Target, Ufm1-specific protease 1: MGDLVEDVHLDIPLPANESKSVLIRGSYFYYHYLCDGINDAGWGCGYRTLQTICSWIKRQLDIKKNYSAPKVPSINEIQKALVVMGDKDLQFIGSKQWIGSLEVAFCVEYFYKIQCRIIHCRNIQELHKHVNDITQHFMDFGSPIMMGGDKDCSSKGILGISETENGTFLLILDPHFQEHLKNREKLQSDGWIKWKNIDELDPSSFYNLCCPLIKSN

Starting design, a 66-residue minibinder: MTPAEADRQFRAAILRMLGGEDGIPDSVWFFSAPTPRGRERFFIVEDREGRRSLYDARGRLVERLN

Backbone model:
Amino acid sequence: MGDLVEDVHLDIPLPANESKSVLIRGSYFYYHYLCDGINDAGWGCGYRTLQTICSWIKRQLDIKKNYSAPKVPSINEIQKALVVMGDKDLQFIGSKQWIGSLEVAFCVEYFYKIQCRIIHCRNIQELHKHVNDITQHFMDFGSPIMMGGDKDCSSKGILGISETENGTFLLILDPHFQEHLKNREKLQSDGWIKWKNIDELDPSSFYNLCCPLIKSN
Amino acid sequence: MTPAEADRQFRAAILRMLGGEDGIPDSVWFFSAPTPRGRERFFIVEDREGRRSLYDARGRLVERLN
């Protein structure tokens, strides 16, 4: 926890020949595999994406409320909350079971009282149809989006969108990093945060976008 | 997985939690609001035709919104 990198996307170049780009506003800590001593490799990416989003939300709420918002929940606390909500049974606590966009939305509301929109895309074509919704989300709110798919290994953050003459790109924050040495420059050069063309996503996958509806300052 | 299978899984996840009825949502909004019984959860489902319906936390239809 003491070595989490803040705002890992800062100073990343925009895609070539972009005509319109809208990015996250506000700050967050990059949560990723093993970042708190729990070995969650292979199953934890949804939890880590949720924790990254929670760190952003907490910072925004701390500014707005003049009271300290709840701390970013641990994996165990997330699992307990889902059980309390009736979404999971008791055996979920302590398990290695992944979470998706629905669980992320439930937890954001549970811990922070923030509403979420989930945009369900059955395939890449439907994701293209929602490009304007994603753009408007960053314009209106500026909060990070959780992208979930039909596999838990595909859970990632979206921190921005860029329209270019060669396609639409999403700024993808990948929580699957699990090394000890990290800094913003290395994370960018190794591709843990990068602009990814939507057409490079798995065309056979569905995508759920969990969009926290809280304005940045 | 086919697009139809993906839709069935998403729908099943929504219905499992909510106990609700048919429909393939395009968007779902989750929020909470105060009621006489305290703070309760709700969700709004928008289908592919833009029709919006409000549901309570148990998946029961509260109101059609358009």

The target site combines a helix bearing Leu102, Ala105 and Phe106 with a strand running from Cys116 to His120. The binder's first strand pairs with that strand through backbone hydrogen bonds from Asp26, Val28 and Phe30, while its first helix rests Ile14 against target Leu102. All structures and outcomes are computed rather than measured, with the effect of each substitution deduced from how a predicted interface is rated. Each round modifies the best design so far, called the parent.

## Round 1: A13K and F31Y

In the binder, helix residue Ala13 has no steady target contact, and strand residue Phe31 lies against target Gln115. Together, A13K and F31Y are computed to be neutral, and the parent stands. Lys13 touches target Leu102 and forms salt bridges with Asp87 and Glu103, gains perhaps offset by repulsion from target Lys88. Tyr31 preserves the Gln115 contact.

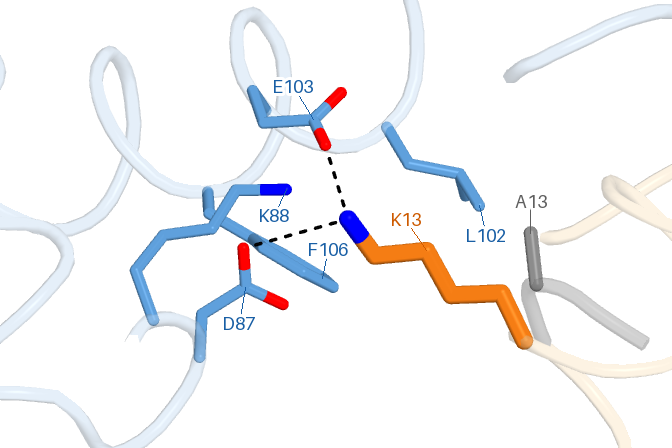
A13K, with the old side chain in gray, the new in orange, and target Asp87, Lys88, Leu102, Glu103 and Phe106 in blue. Here and below, any dashes link polar atoms that lie close in one sampled model; the description keeps to bonds found in a majority of the models.

## Round 2: D7L

D7L replaces a binder helix aspartate that makes no lasting target contact. The computed effect is neutral, so it is not retained. Leu7 meets target Met85 and Phe106, and binder Phe10 also reaches Phe106. Binder Arg11 pairs with target Glu103 but approaches the positive Lys88. The added contacts do not explain the lack of benefit.

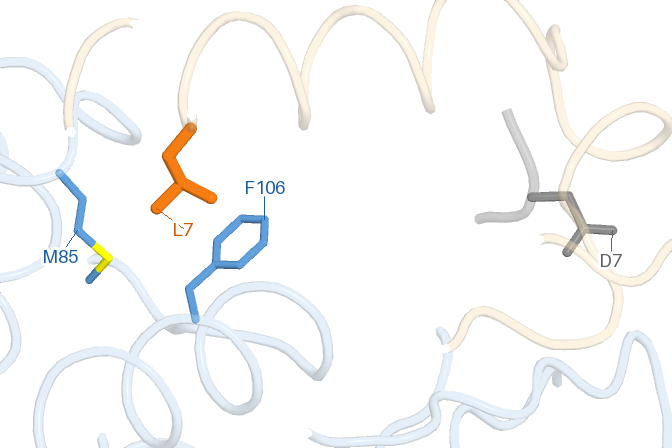
D7L beside target Met85 and Phe106, with the old binder superimposed on the new pose.

## Round 3: F10T and F31H

Binder Phe10, in the helix, has no consistent partner, whereas Phe31 contacts target Gln115. Combining F10T with F31H is computed to be unfavorable, and both are discarded. The binder can no longer be placed reliably. Threonine's low helix propensity may contribute, but the two effects cannot be separated.

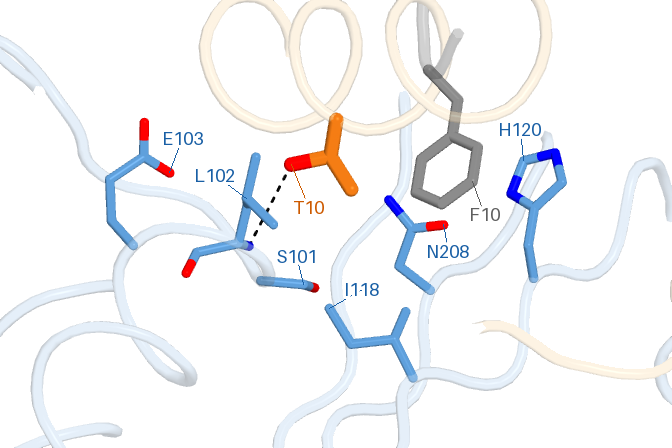
F10T, shown with target residues including Leu102, Glu103, Ile118 and His120.

## Round 4: F30Q

F30Q removes a binder strand ring nestled among target Leu102, Ala105, Phe106 and Ile118, at a position whose backbone bonds to Cys116. It is computed to be neutral, leaving the parent unchanged. The binder shifts, and Gln30 keeps only the Phe106 contact. Binder Arg41 and Phe43 also settle against that target ring, which may compensate.

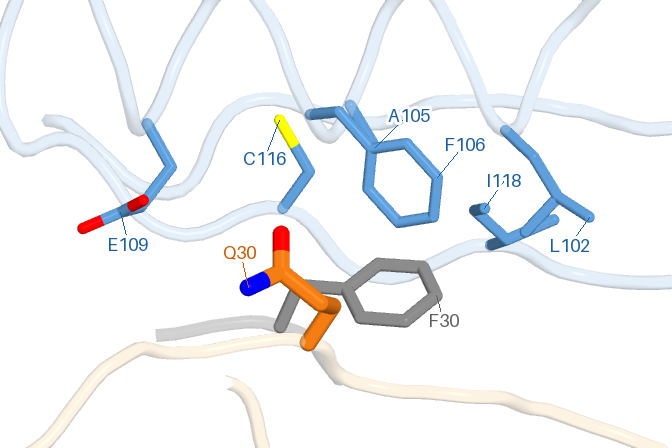
F30Q among target Leu102, Ala105, Phe106, Glu109, Cys116 and Ile118.

## Round 5: S32D

Ser32, in the binder's first strand, only grazes target Glu109. S32D is computed to be unfavorable and is dropped. No dependable binding arrangement emerges, so repulsion between the new carboxylate and Glu109 is only a plausible explanation.

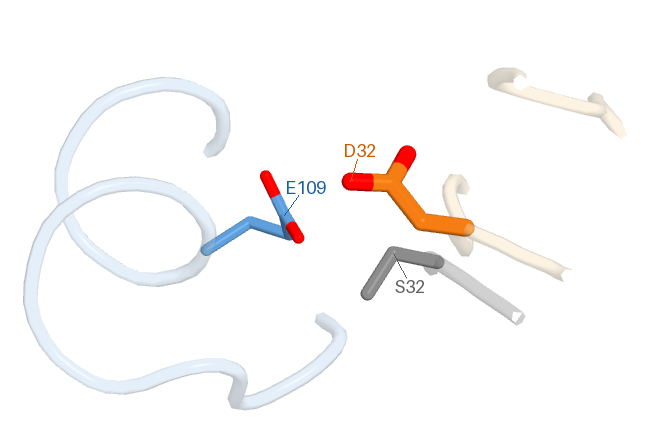
S32D with target Glu109.

## Round 6: F31V

F31V shrinks the binder strand residue that leans on target Gln115. With a computed outcome that is neutral, the parent stays. Valine maintains the contact, suggesting that an aromatic ring is dispensable here.

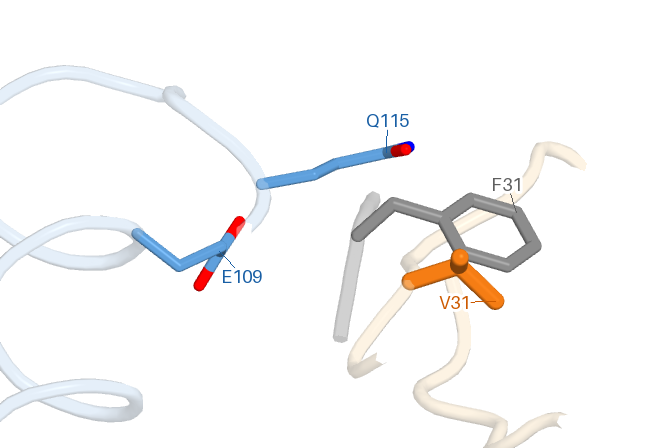
F31V with target Glu109 and Gln115.

## Round 7: P25L

Binder Pro25 sits in the loop before the first strand, in marginal contact with target His120. P25L is computed to be neutral and is not kept. The binder repositions, and Leu25 finds no stable partner, so its extra nonpolar surface apparently goes unused.

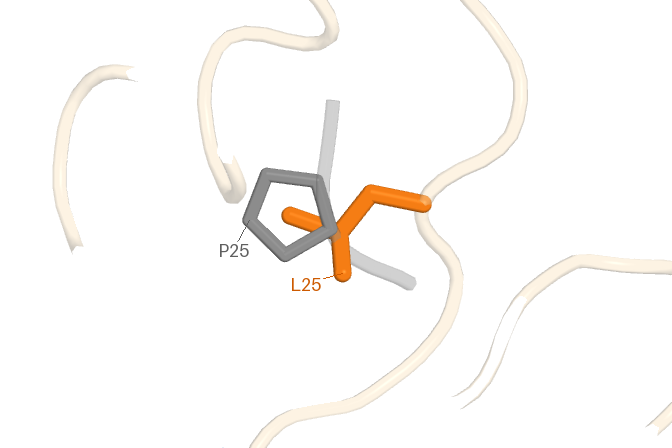
P25L, with no target residue near enough to be drawn.

## Round 8: F10Y and G19Y

Neither Phe10 nor Gly19 of the binder helix steadily engages the target. F10Y with G19Y is computed to be favorable, and this variant becomes the parent. Neither tyrosine makes a steady contact either, but binder Pro25 and Arg48 gain hydrogen bonds to target His120, while binder Arg52 nears the like-charged target Arg117. Replacing glycine might stabilize the helix, although neither substitution can be credited alone.

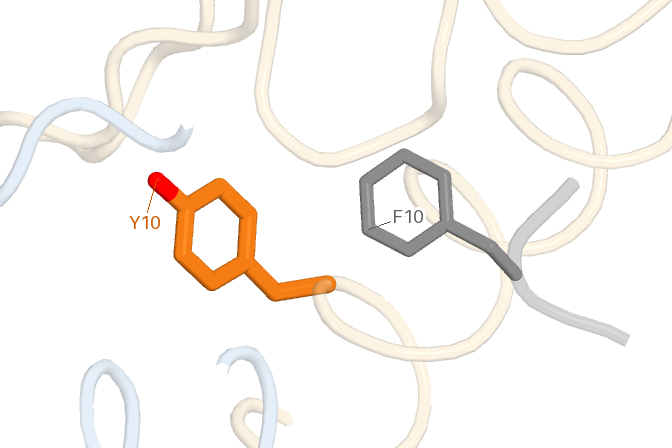
F10Y, with the old binder overlaid on the new pose and no target residue within drawing range.

## Round 9: D7M

In this parent, binder helix residue Asp7 just brushes target Met85. D7M is computed to be strongly favorable and is carried forward. Met7 fits against target Met85 and Phe106, a nonpolar patch that probably suits it better than a carboxylate. Leucine reached the same residues without benefit, so methionine's length and flexibility may matter, or the difference may lie in the changed parent.

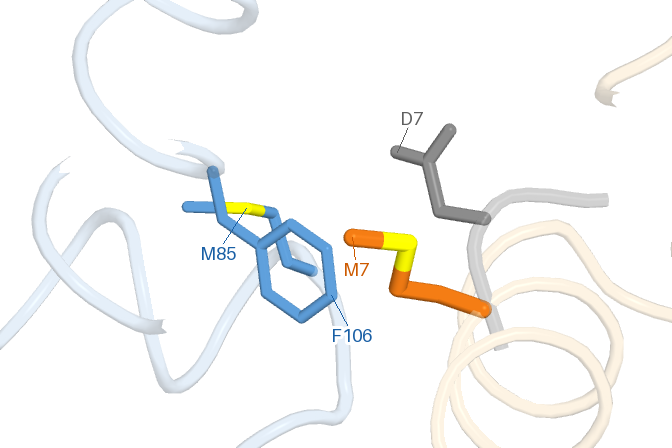
D7M beside target Met85 and Phe106.

## Round 10: I24N and S32Y

Binder loop residue Ile24 lies against target His120, Arg122 and Phe206, while strand residue Ser32 skims target Glu109 and Gln115. The pairing of I24N and S32Y is computed to be unfavorable and is set aside. Asn24 hydrogen-bonds to Arg122, Tyr32 rests on Glu109, and the binder helix rearranges its contacts. Lost nonpolar packing in the loop could be responsible, as could added bulk in the strand.

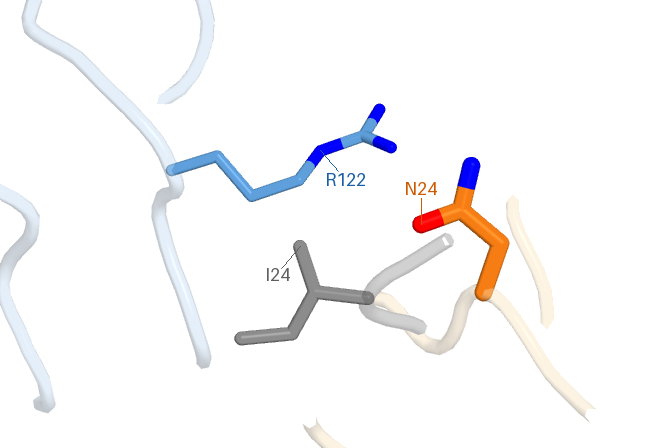
I24N near target Arg122, with the old binder superimposed on the new pose.

## Round 11: L15K

L15K puts a charge where the binder helix meets target Leu102. The result is computed to be unfavorable, so leucine stays. Lys15 makes no steady contact, and packing is also lost between binder Arg11 and target Asp87 and between binder Phe30 and target Ala105. Leu102 probably needs a nonpolar neighbor here.

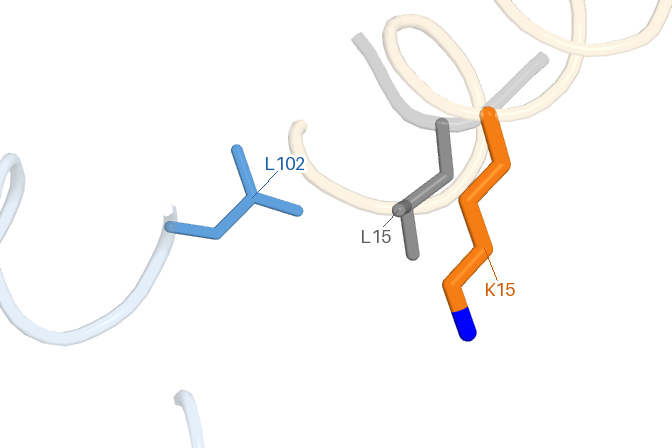
L15K with target Leu102.

## Round 12: R11L

Binder helix residue Arg11 forms salt bridges with target Asp87 and Glu103, touches Phe106 and lies near Lys88. R11L is computed to be strongly unfavorable and is rejected. The prediction no longer settles on a trustworthy complex. The salt bridges likely help position the helix, a role leucine cannot fill.

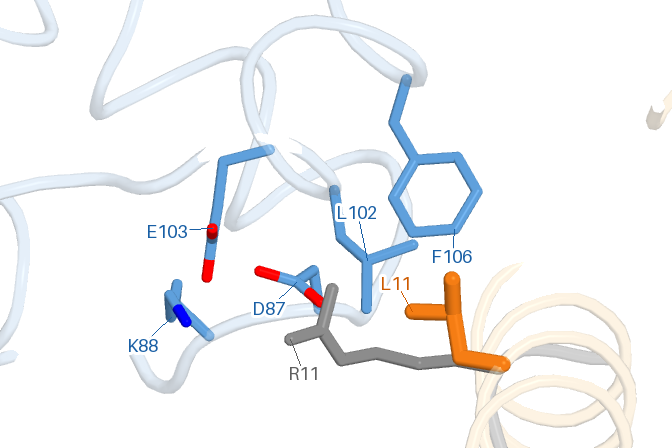
R11L with target Asp87, Lys88, Leu102, Glu103 and Phe106.

## Round 13: W29E

Trp29 of the binder strand lies along target Arg117. Computed to be unfavorable, W29E is not adopted. Glu29 touches target Leu213 without forming a salt bridge to Arg117, and contacts shift in the binder's helix and loop. A broad aromatic face seems to suit this arginine better than an opposite charge does.

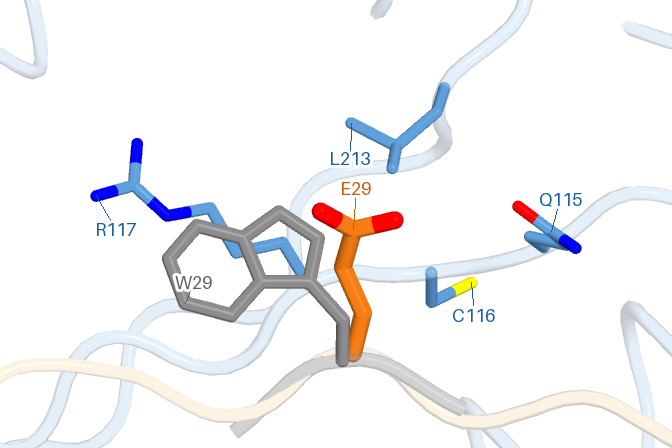
W29E with target Gln115, Cys116, Arg117 and Leu213.

## Round 14: A4N and F30L

Binder helix residue Ala4 scarcely reaches target Val84, Met85 and Gly86, while strand residue Phe30 contacts target Leu102, Ala105 and Ile118 and bonds to Cys116. A4N plus F30L is computed to be favorable, and both enter the parent. Asn4 hydrogen-bonds to the Gly86 backbone, and Leu30 meets target Phe106 while retaining the strand pairing. Binder Met7 and Tyr10 gain packing against target Gly86, Asp87 and Phe106 as binder Arg8 and Arg11 lose it. The new hydrogen bond, the repacking or both may account for the gain.

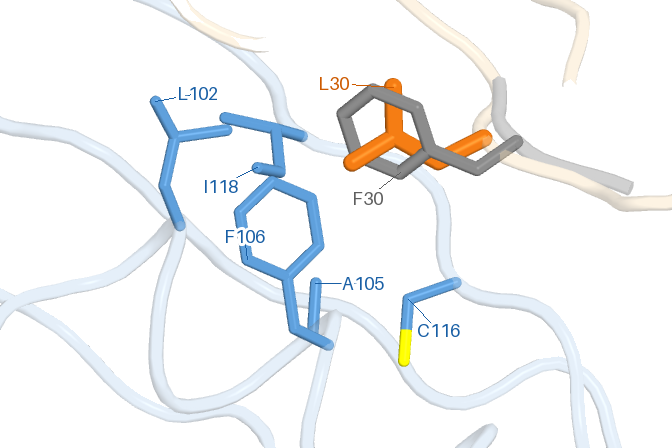
F30L among target Leu102, Ala105, Phe106, Cys116 and Ile118.

## Round 15: I24W and V28W

Binder loop residue Ile24 now only grazes target Arg122, and strand residue Val28 pairs its backbone with target Ile118. I24W and V28W are jointly computed to be strongly unfavorable, and the parent is kept. Trp24 contacts target His120, Trp28 adds packing against Ile118, and binder Asp26 gains a salt bridge with target Lys129. However, binder Asn4 loses its bond to target Gly86, and binder Tyr19 leaves target His120 and Asn208. One or both bulky rings may displace the helix.

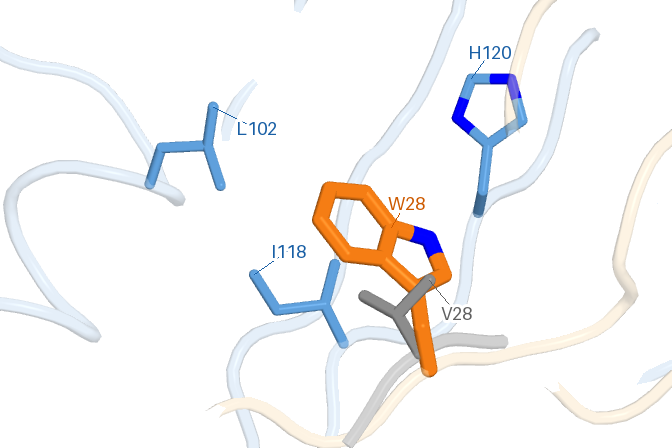
V28W with target Leu102, Ile118 and His120.

## Round 16: P25A

The backbone of binder loop residue Pro25 hydrogen-bonds to target Arg122 in this parent. P25A is computed to be favorable and yields the new parent. Alanine keeps that bond, and binder Arg11 and Val28 gain packing against target Asp87 and Ile118, respectively. Binder Gly23 loses its bond to Arg122, and binder Arg48 its salt bridge with target Glu126. A small, less constrained residue may let helix and strand seat better. Removing proline is not always enough, since leucine was neutral in an earlier parent.

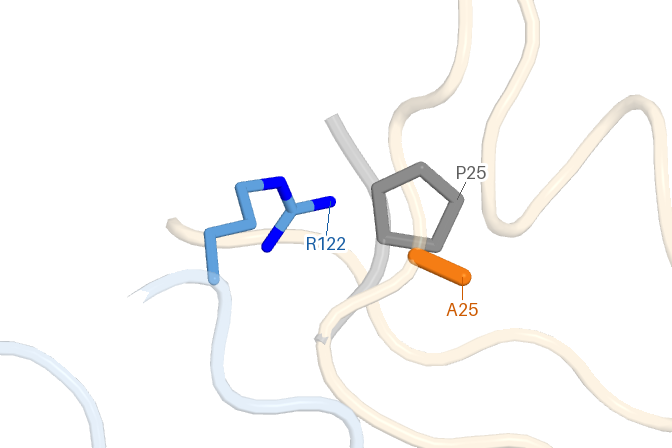
P25A beside target Arg122.

## Round 17: Y10L and L18H

In the binder helix, Tyr10 touches target Phe106, and Leu18 engages target His120 through packing and a backbone hydrogen bond. The effect of Y10L with L18H is computed to be strongly unfavorable, so neither is retained. Leu10 still reaches Phe106, while His18 contacts target Ile118 and His120 and bonds through its backbone to Arg122. Binder Arg11, Ile14 and Val28 lose packing against target Asp87, Phe106 and Ile118, respectively, suggesting a poorer overall fit that either substitution could cause.

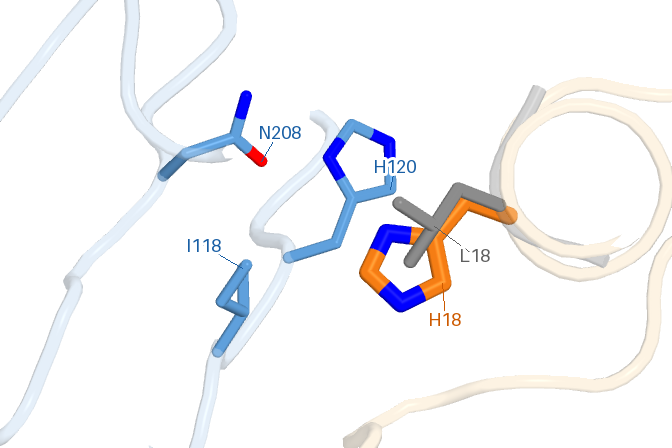
L18H with target Ile118, His120 and Asn208.

## Round 18: R8M

Binder helix residue Arg8 forms a salt bridge with target Asp89. R8M is computed to be neutral, and the parent remains. Met8 has no steady partner, and binder Arg11 loses packing against target Asp87. The Asp89 bridge therefore appears to contribute little.

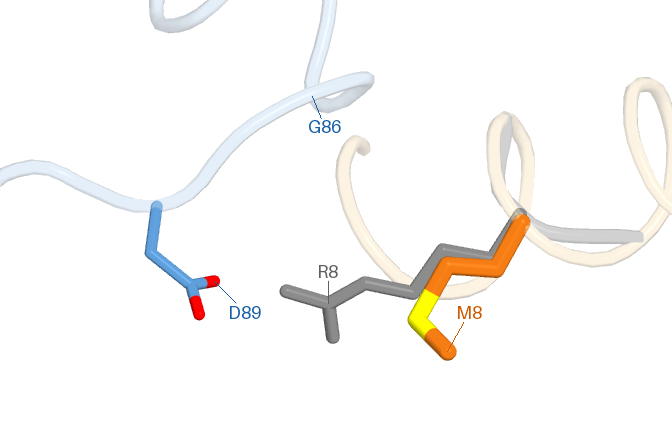
R8M with target Gly86 and Asp89.

## The best design and the target's preferences

The round 16 variant ranks highest, and its substitutions (A4N, D7M, F10Y, G19Y, P25A and F30L) are together computed to be strongly favorable relative to the start. Its interface is predicted with confidence.

Final design: MTPNEAMRQYRAAILRMLYGEDGIADSVWLFSAPTPRGRERFFIVEDREGRRSLYDARGRLVERLN

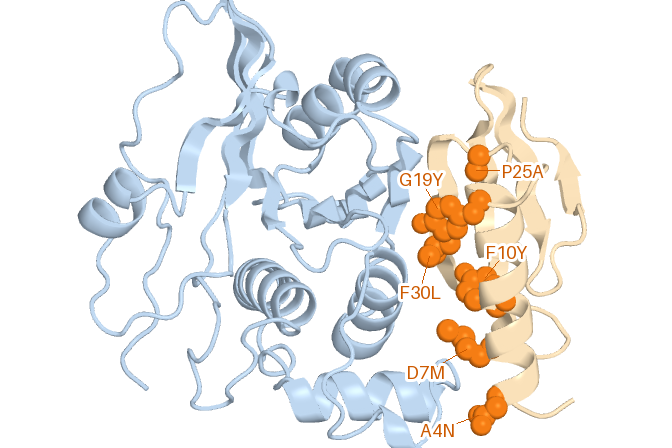
The final complex, with the target in pale blue, the binder in pale orange and side chains that differ from the start as orange spheres.

The predictions favor a binder helix that covers target Met85, Leu102 and Phe106 with nonpolar side chains: a flexible methionine at position 7, supported by Ile14 and Leu15. Beside these, they favor arginine at binder position 11 to bridge target Asp87 and Glu103. Binder Asn4, Tyr10 and Tyr19 extend the interface to target Gly86, Phe106 and His120, respectively, although each was introduced only as part of a pair.

The favored binder strand pairs its backbone with target Cys116, Ile118 and His120, follows a small residue at position 25, and presents the aromatic Trp29 to target Arg117. Binder positions 8, 30 and 31 are more tolerant. The predictions disfavor leucine in place of binder Arg11, lysine at position 15, and acidic residues at 29 or 32. With less certainty about the individual causes, they also disfavor tryptophans at both 24 and 28, Asn24 with Tyr32, and loss of the ring at position 10 combined with histidine at 18 or 31.